Nanobody variants against tubulin-specific chaperone A

Target, tubulin-specific chaperone A: MDLKRQVKVKTGVVKRLRKELAMYEQEKIQNDKRVEDMKASGADTYDVRQAERVADESAMMIPDCKVRFEAAIVDLQNLTDAEKENEEINGTEEFKLALEALEG

Starting nanobody, numbered sequentially along the chain: EVQLLESGGGEVQPGGSLRLSCAASGFTFELYTLSWYRQAPGKQREWVSEIDVDSLTMYAESVKGRFTISRDNAKNTLYLQMSSLRAEDTAVYYCAKVDLGPGGELYEHWGQGTLVTVKP

The predicted pose of the binder on its target:
């Protein structure tokens, strides 16, 4: 496989998982708030239980996503470290974007 | 299941323009890097352009300045605006979703393609 292609794809995975993790974390915040608001307003006990189940299910996605994100970071770091003195790639846009993705 | 459906191909004169579309379903469109590839008769499929989750674009040297990739995350649609078309742009154009497989191998899901013919 072309090294520029590898750098580009692994960069994309890091960016995707960062955004996916943020999406799950925001969903958890919104779901927890919804449950809190329903309890404060005296909503039906059945409806509160259903909202609590949704919140619990969405929260379960976060630990797995963190593991995958951290693995993707390490994988991209290893590639950029291995190729940092490779003049065929270290000056490319792809390499620059990979380093930027690693910084967050 | 992942589905990618290209449209907008056709015949044009040299110097003409076409806009290709790729309707996507079966995945969370906004979270993926999306690409255009093309394959001329008798040649290997070649990368043309891509757009990442932040709408950052990249182009093959052969199409820079002439092609513009874009995405509409609300419509789950990828676009390729092609201008200043040349005979060498004649090819079947494919939309692709790009990801890594479980073992770290590259993995792309492809559409069926749309034919672009630039008359000599």
């Amino acid at each position: 496989m072309d090294l520029k292609r590898q750098v580009k794809v692994k960069t994309g995975v890091v960016k995707r998982l960062r955004k996916e993790l943020a999406m799950y974390e925001q969903e958890k915040i919104q779901n927890d708030k919804r449950v809190e608001d329903m309890k404060a307003s005296g909503a039906d006990t059945y409806d509160v239980r259903q909202a609590e189940r949704v919140a619990d299910e969405s929260a379960m996605m976060i630990p797995d996503c963190k593991v995958r994100f951290e693995a993707a970071i390490v994988d991209l770091q290893n590639l950029t470290d291995a190729e940092k003195e490779n003049e065929e790639i270290n000056g490319t846009e792809e390499f620059k974007l990979a380093l930027e993705a690693l910084e967050g | 299941e992942v589905q990618l459906l290209e449209s907008g191909g056709g015949e044009v004169q040299p110097g003409g323009s076409l806009r290709l579309s790729c309707a996507a379903s079966g995945f969370t469109f906004e979270l993926y890097t999306l690409s255009w590839y093309r394959q001329a008769p008798g040649k290997q499929r070649e990368w043309v352009s891509e757009i990442d989750v932040d709408s950052l674009t990249m182009y093959a040297e052969s199409v820079k300045g002439r092609f513009t990739i874009s995405r509409d995350n609300a419509k789950n649609t990828l676009y390729l605006q092609m201008s200043s078309l040349r005979a060498e742009d004649t090819a079947v154009y494919y939309c692709a979703k790009v990801d890594l497989g479980p073992g770290g191998e590259l993995y792309e899901h492809w559409g069926q393609g749309t034919l672009v013919t630039v008359k000599p």

All structures and binding outcomes described here were predicted by computation, and none was measured.

Design 1. The nanobody's Tyr32→Trp variant was assessed, and the predicted effect was beneficial. This CDR1 position lay against target Arg16 with either ring. The larger indole probably offered more surface to the arginine's flat, positively charged guanidinium group, a pairing that tryptophan generally suits. The change was kept, and this design became the parent, the best design so far and the basis for the next comparison.

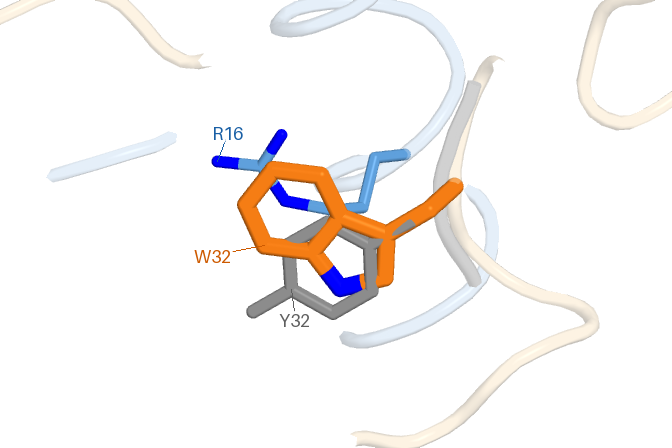
Tyr32→Trp beside target Arg16, with the old side chain in gray, the new one in orange and the target in blue. Dashes in these pictures mark polar contacts in a single prediction; some don't hold up in repeat predictions, and the text doesn't count them.

Design 2. Leu31→Trp weakened predicted binding. In the parent, this CDR1 leucine rested against target Arg16, Lys19 and Glu20. Tryptophan reached target Met23 but gave up Arg16. Elsewhere, binder Val53 lost contact with target Lys19, while binder Val98 met target Val9. The bulky ring may have fitted less well among the long side chains here, and leucine stayed.

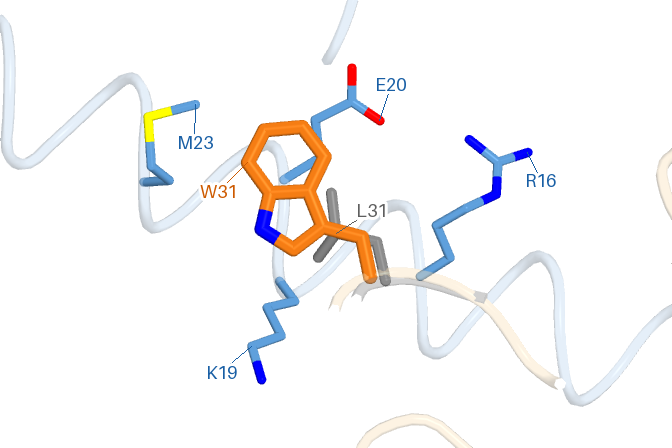
Leu31→Trp with target Arg16, Lys19, Glu20 and Met23.

Design 3. After Asp54→Trp, the binder was predicted to hold the target more loosely than the parent did. The CDR2 aspartate had formed salt bridges with target Lys15 and Lys19. The variant could not be placed reliably, so its contacts were unknown, but replacing a carboxylate with a large neutral ring beside these lysines was a likely cost. Asp54 was retained.

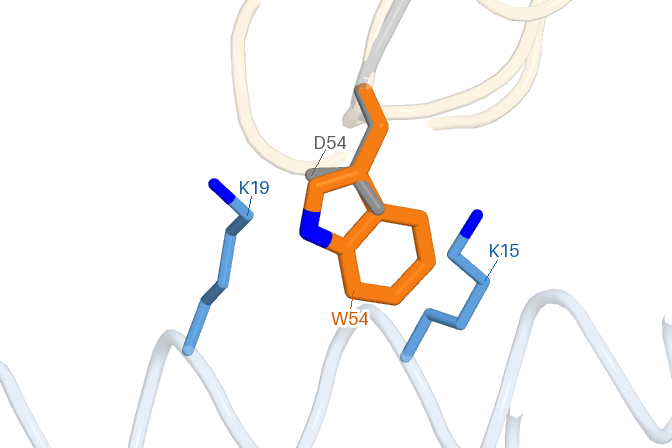
Asp54→Trp laid onto the parent's pose, with target Lys15 and Lys19.

Design 4. For predicted binding to the target, Thr33→Arg was very harmful. Thr33, in CDR1, had only grazed target Gly12, and no dependable binding pose emerged with arginine. A glycine lets a partner come close to the backbone, so there may have been little room for a long side chain, particularly a positive one near target Lys8. The change was dropped.

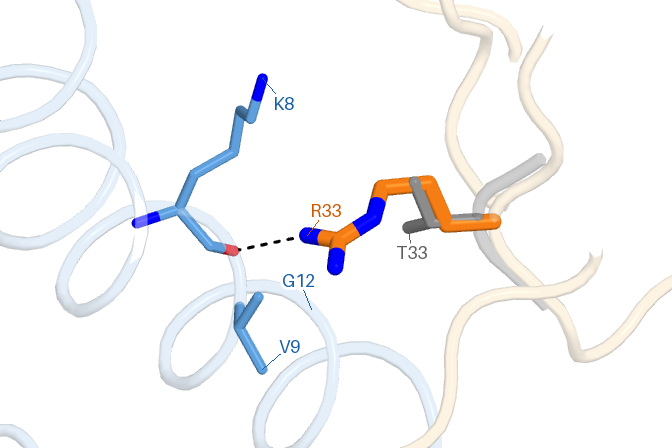
Thr33→Arg with target Lys8, Val9 and Gly12.

Design 5. Here Thr33→Val + Leu56→Lys lowered computed binding. Valine made fuller contact with target Gly12 than threonine had, and in CDR2 the lysine lay against target Leu97 as leucine had. Losing a hydroxyl or bringing a charge beside a hydrophobic residue could each have been unfavorable, but this design could not separate them. Neither change was kept.

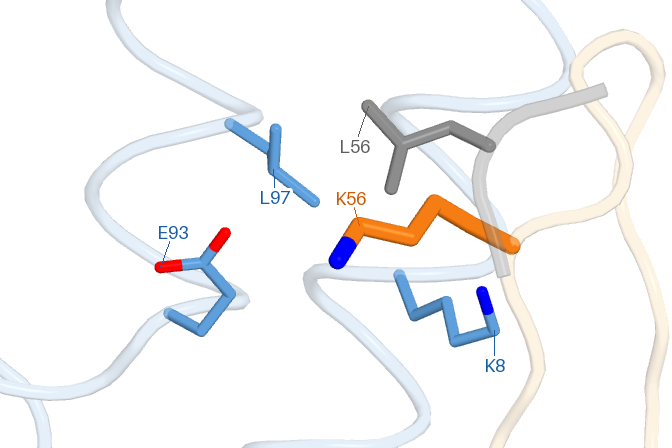
Leu56→Lys with target Lys8, Glu93 and Leu97.

Design 6. In the presence of Thr33→Val alone, modelled binding appeared diminished. Valine again settled against target Gly12, and binder Trp47 gained contact with target Lys8, while binder Met58 lost target Glu93. Since valine and threonine are similar in size, the hydroxyl may have mattered, although the contacts did not show how. Thr33 stayed, and the loss in design 5 could not be pinned on Lys56.

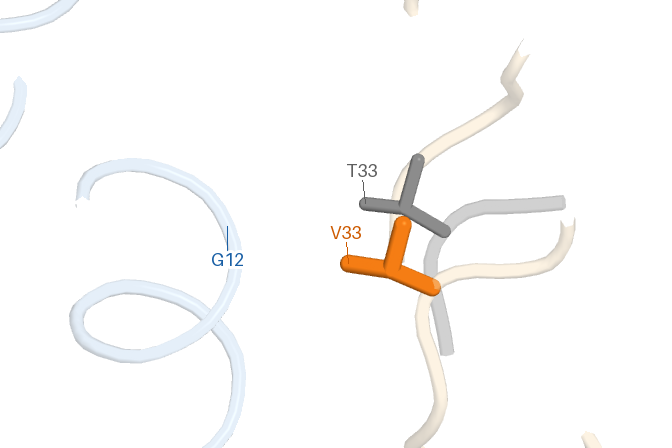
Thr33→Val beside target Gly12.

Design 7. The Glu108→Tyr variant was evaluated, and the prediction found the change inconsequential. The CDR3 glutamate's salt bridge with target Arg5 gave way to a hydrogen bond from tyrosine to the same residue. A neutral polar partner apparently served the arginine about as well as a charged one from this position. The parent kept Glu108.

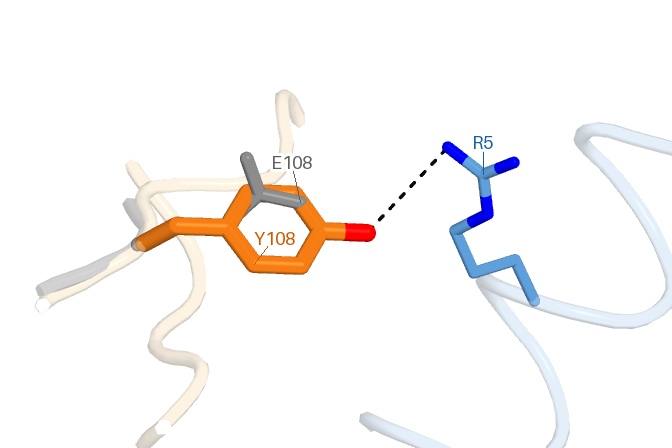
Glu108→Tyr beside target Arg5.

Design 8. Leu56→Ile had no appreciable effect on predicted binding. Both side chains sat against target Leu97. They are equally large and similarly hydrophobic, and this contact seemed indifferent to where the chain branched. The change was not carried forward.

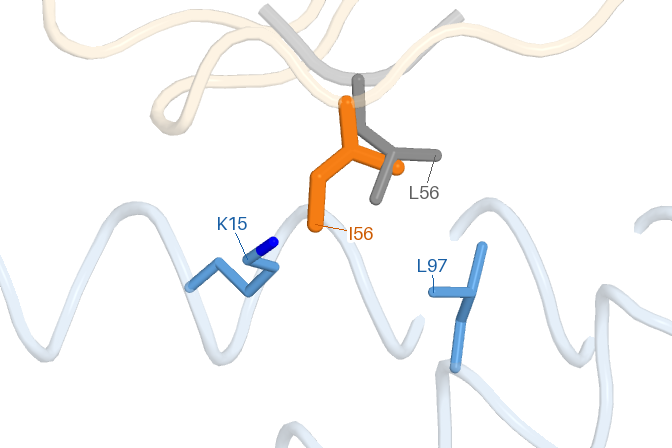
Leu56→Ile with target Lys15 and Leu97.

Design 9. After Leu31→Tyr + Met58→Arg, the binder was expected to grip the target more loosely than the parent did. Tyrosine kept leucine's contacts and added target Met23, and binder Val98 met target Val9. In CDR2, Met58 had touched target Lys8, Glu93 and Glu94. Arginine exchanged Glu93 for target Leu97 and formed a salt bridge with Glu94, but also brought its positive charge close to Lys8. That repulsion, or the bulk at position 31, may have outweighed the gains. Both changes were discarded.

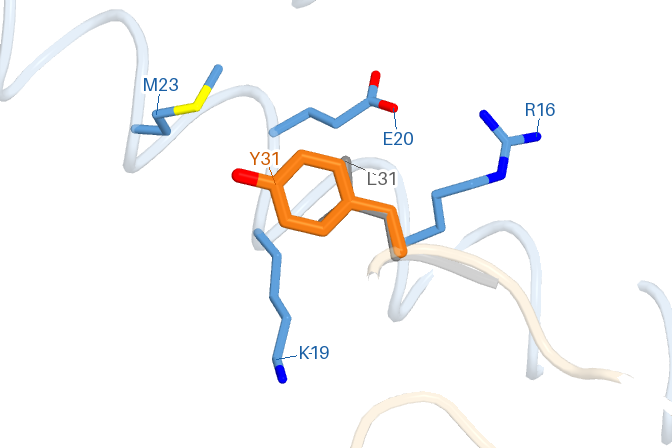
Leu31→Tyr with target Arg16, Lys19, Glu20 and Met23.

Design 10. For computed binding, Val53→Tyr was harmful. The CDR2 valine had touched target Lys15 and Lys19, whereas tyrosine touched only Lys15. Binder Glu50 also moved its salt bridge from target Lys8 to Arg5, and binder Met58 lost target Glu93. Accommodating the rigid ring may have disturbed the rest of CDR2. The parent was unchanged.

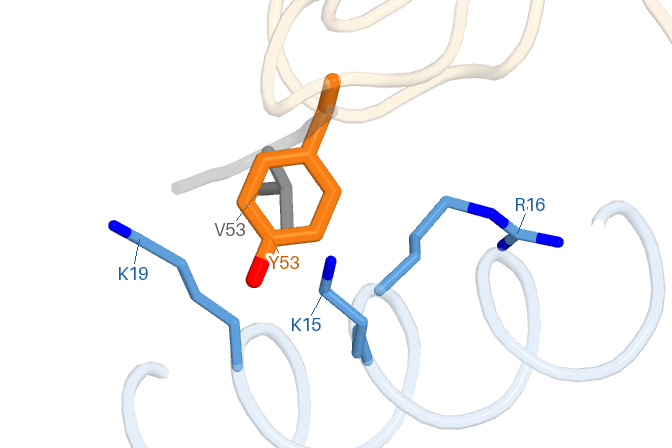
Val53→Tyr with target Lys15, Arg16 and Lys19.

Design 11. Here Trp32→Tyr + Asp52→Gly lowered predicted binding. The restored tyrosine lay against target Arg16 and hydrogen-bonded to it. In CDR2, glycine gave up the aspartate's salt bridge with target Lys15 and only brushed target Lys8. The binder shifted: its Glu30 and Glu50 gained salt bridges with target Lys19 and Arg5, respectively, while its Val53 left target Lys15 and Lys19. Design 1 suggested that losing tryptophan explained some of the decline, leaving the share of Gly52 uncertain. Neither change was kept.

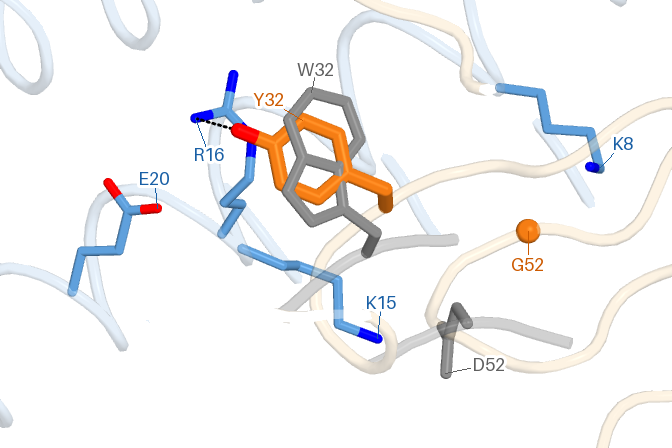
Trp32→Tyr + Asp52→Gly with target Lys8, Lys15, Arg16 and Glu20.

Design 12. With Leu31→Asn + Glu50→Lys present, modelled binding appeared greatly diminished. The variant had no trustworthy pose from which to read contacts. In the parent, Leu31 had leaned on target Arg16, Lys19 and Glu20, and Glu50 in CDR2 had formed a salt bridge with target Lys8. Reversing that charge plausibly turned attraction into repulsion, while asparagine offered less nonpolar surface. The two effects were not separated, and the pair was dropped.

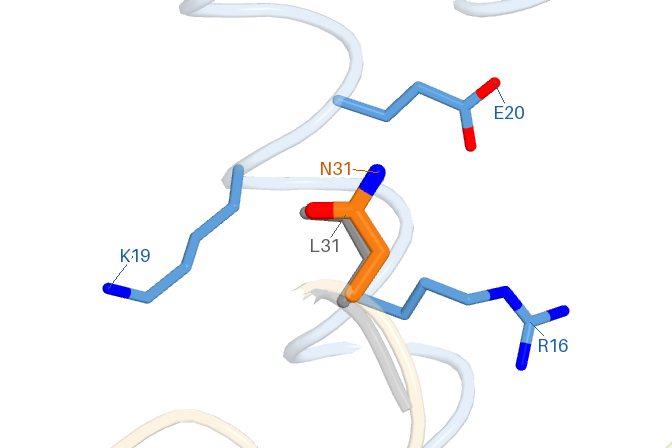
Leu31→Asn laid onto the parent's pose, with target Arg16, Lys19 and Glu20.

Design 13. The Asp99→Leu variant was assessed, and the predicted effect was detrimental. Asp99, in CDR3, had formed a salt bridge with target Arg16, whereas leucine found no consistent contact with the target. The arginine seemed to favor an acidic partner in addition to the surfaces supplied by binder Leu31 and Trp32. Asp99 was retained.

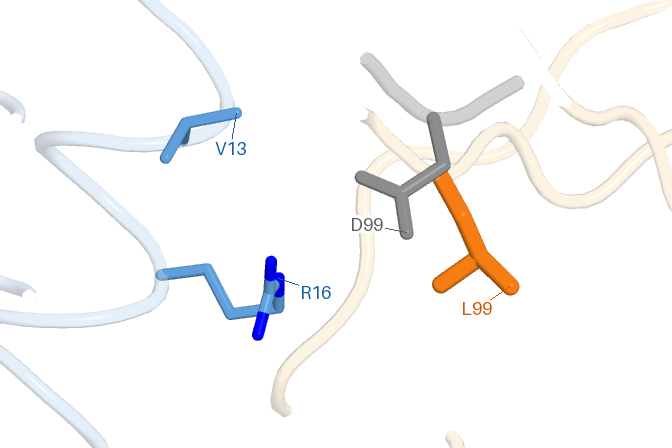
Asp99→Leu with target Val13 and Arg16.

Design 14. Met58→Val weakened computed binding. Methionine had extended to target Lys8, Glu93 and Glu94, but valine made no lasting contact with the target. The short, branched side chain probably could not span a gap that flexible methionine had crossed. Met58 stayed.

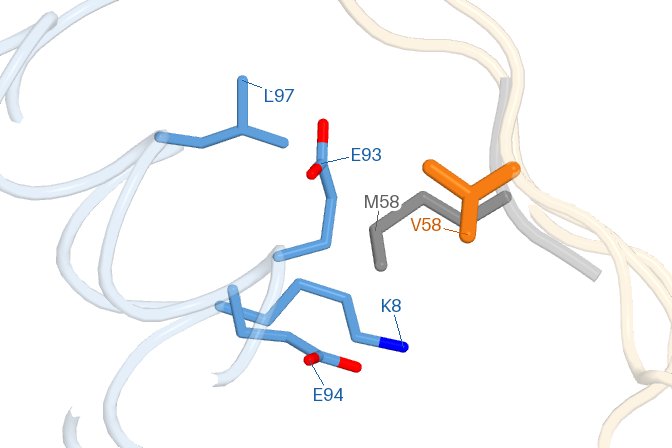
Met58→Val with target Lys8, Glu93, Glu94 and Leu97.

Design 15. After Ser35→Glu + Leu106→Ile, the binder was predicted to hold the target more tightly than the parent did. In CDR3, isoleucine preserved leucine's contacts with target Arg5 and Val9 and added Gln6, and binder Val98 also came against Val9. Position 35, in CDR1, made no persistent target contact as either serine or glutamate. Closer CDR3 packing, longer-range attraction between the new acid and the basic target surface, or both could have contributed. The two changes went forward together as the new parent.

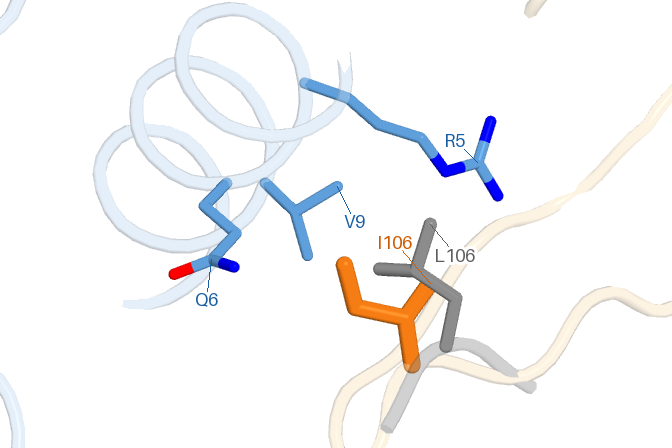
Leu106→Ile with target Arg5, Gln6 and Val9.

Design 16. For predicted binding, Leu31→Arg was severely harmful. Leucine had rested against target Arg16, Lys19 and Glu20, and the arginine variant could not be positioned with confidence. Repulsion from Arg16 and Lys19 probably outweighed any attraction to Glu20. Together with design 2, this suggested that a medium-sized, uncharged side chain suited the site. Leu31 was retained.

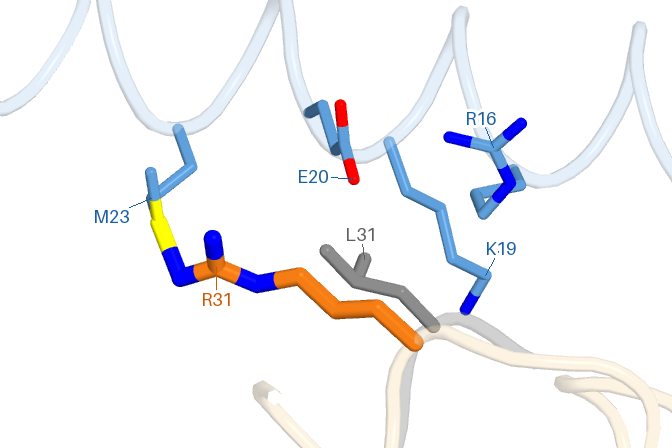
Leu31→Arg with target Arg16, Lys19, Glu20 and Met23.

Design 17. Here Leu100→Trp lowered modelled binding. This CDR3 position touched target Val9, Lys10 and Val13 with either side chain, but contacts changed elsewhere. Binder Asp99 and Asp54 lost their respective salt bridges with target Arg16 and Lys19, and binder Ile106 left target Gln6. The larger ring may have displaced these partners, and new packing by binder Asp54 and Leu56 apparently did not compensate. The change was dropped.

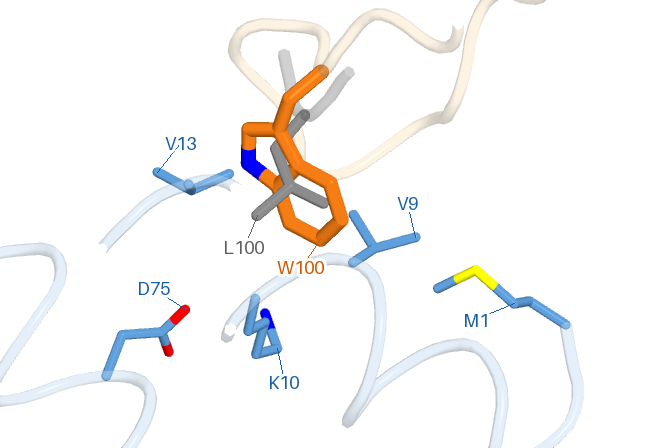
Leu100→Trp with target Met1, Val9, Lys10, Val13 and Asp75.

Design 18. In the presence of Leu56→Ile + Glu108→Asp, predicted binding appeared essentially unaffected. Leu56 only skimmed target Lys15 and Leu97 in this parent, and isoleucine sat more fully against Leu97. Aspartate, though shorter than glutamate, maintained the salt bridge with target Arg5. The result agreed with the tolerance seen in designs 7 and 8, and neither change was adopted.

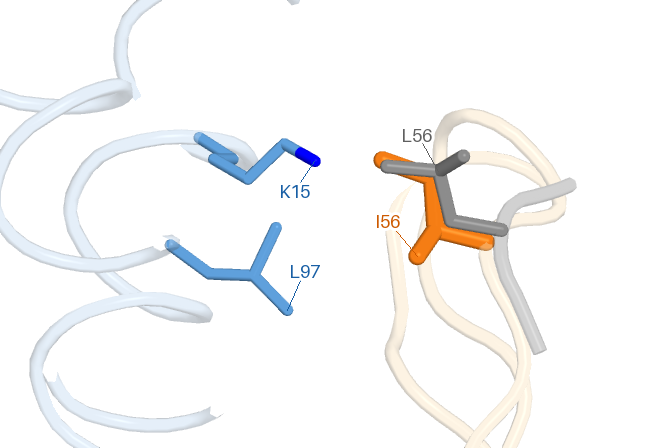
Leu56→Ile near target Lys15 and Leu97.

Design 19. The Val53→Lys variant was evaluated, and the prediction found the change beneficial. Lysine kept valine's contact with target Lys15 but not Lys19, and the binder shifted. Its Trp47 met target Arg5, its Glu50 gained a salt bridge with that arginine, and its Asp52 switched from target Lys15 to Lys8. Binder Asp54 lost its bridge to target Lys19, and binder Leu100 left target Val9. Local contacts did not explain why a lysine helped beside basic residues, so the benefit may have come from the new pose. The change was kept.

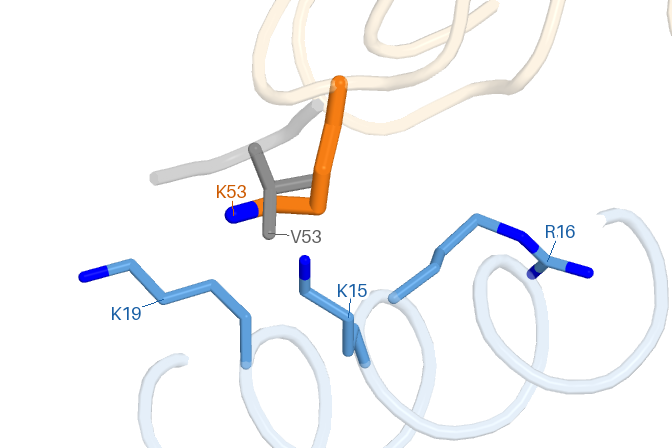
Val53→Lys with target Lys15, Arg16 and Lys19.

Design 19 was the best overall, carrying Tyr32→Trp + Ser35→Glu + Val53→Lys + Leu106→Ile. Its predicted binding was far better than that of the starting nanobody, and its interface was modelled with moderate confidence.

Final sequence: EVQLLESGGGEVQPGGSLRLSCAASGFTFELWTLEWYRQAPGKQREWVSEIDKDSLTMYAESVKGRFTISRDNAKNTLYLQMSSLRAEDTAVYYCAKVDLGPGGEIYEHWGQGTLVTVKP

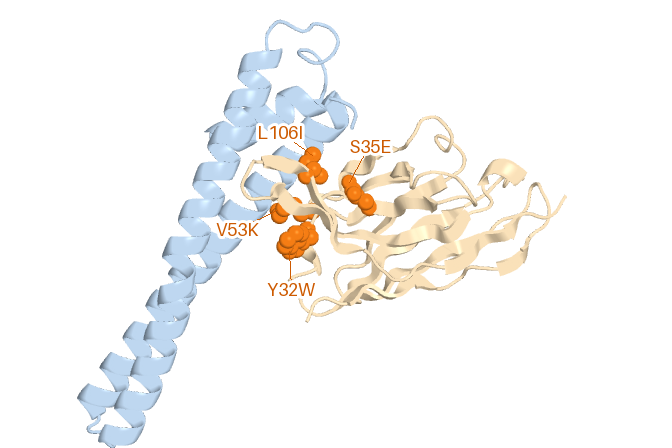
The whole final complex, with the target in pale blue, the binder in pale orange and the side chains that differ from the start as orange spheres.

The predictions favored a binder that met this target's basic face with acidic side chains. In the final model, binder Glu35 and Glu50 paired with target Arg5, binder Glu50 and Asp52 with target Lys8, binder Asp54 with target Lys15, and binder Asp99 with target Arg16. Single changes supported the value of Asp54 and Asp99, whereas the other three acids were varied only alongside a second change. The binder's framework also engaged target Arg5, through a hydrogen bond from Tyr37 and packing by Trp47.

Around those charges, the predictions favored nonpolar side chains of suitable size: tryptophan at binder position 32 against target Arg16, leucine at 31 against target Arg16 and Lys19, and a long methionine at 58 reaching target Lys8 and Glu94. Binder Val98, Leu100 and Ile106 covered the patch formed by target Val9, Lys10 and Val13. Threonine was preferred at binder position 33, opposite target Gly12, while positions 56 and 108 tolerated the substitutions that preserved their hydrophobic and polar contacts, respectively.

The predictions argued against large aromatic rings at binder positions 31, 53, 54 and 100, a short side chain at 58, and removal of the acids at 54 and 99. The largest predicted losses all came in designs that added a positive charge at 31, 33 or 50, the last together with another change. Lysine at 53 was favored despite its charge, so positive residues were best judged position by position, with attention to how the whole binder sat on the target.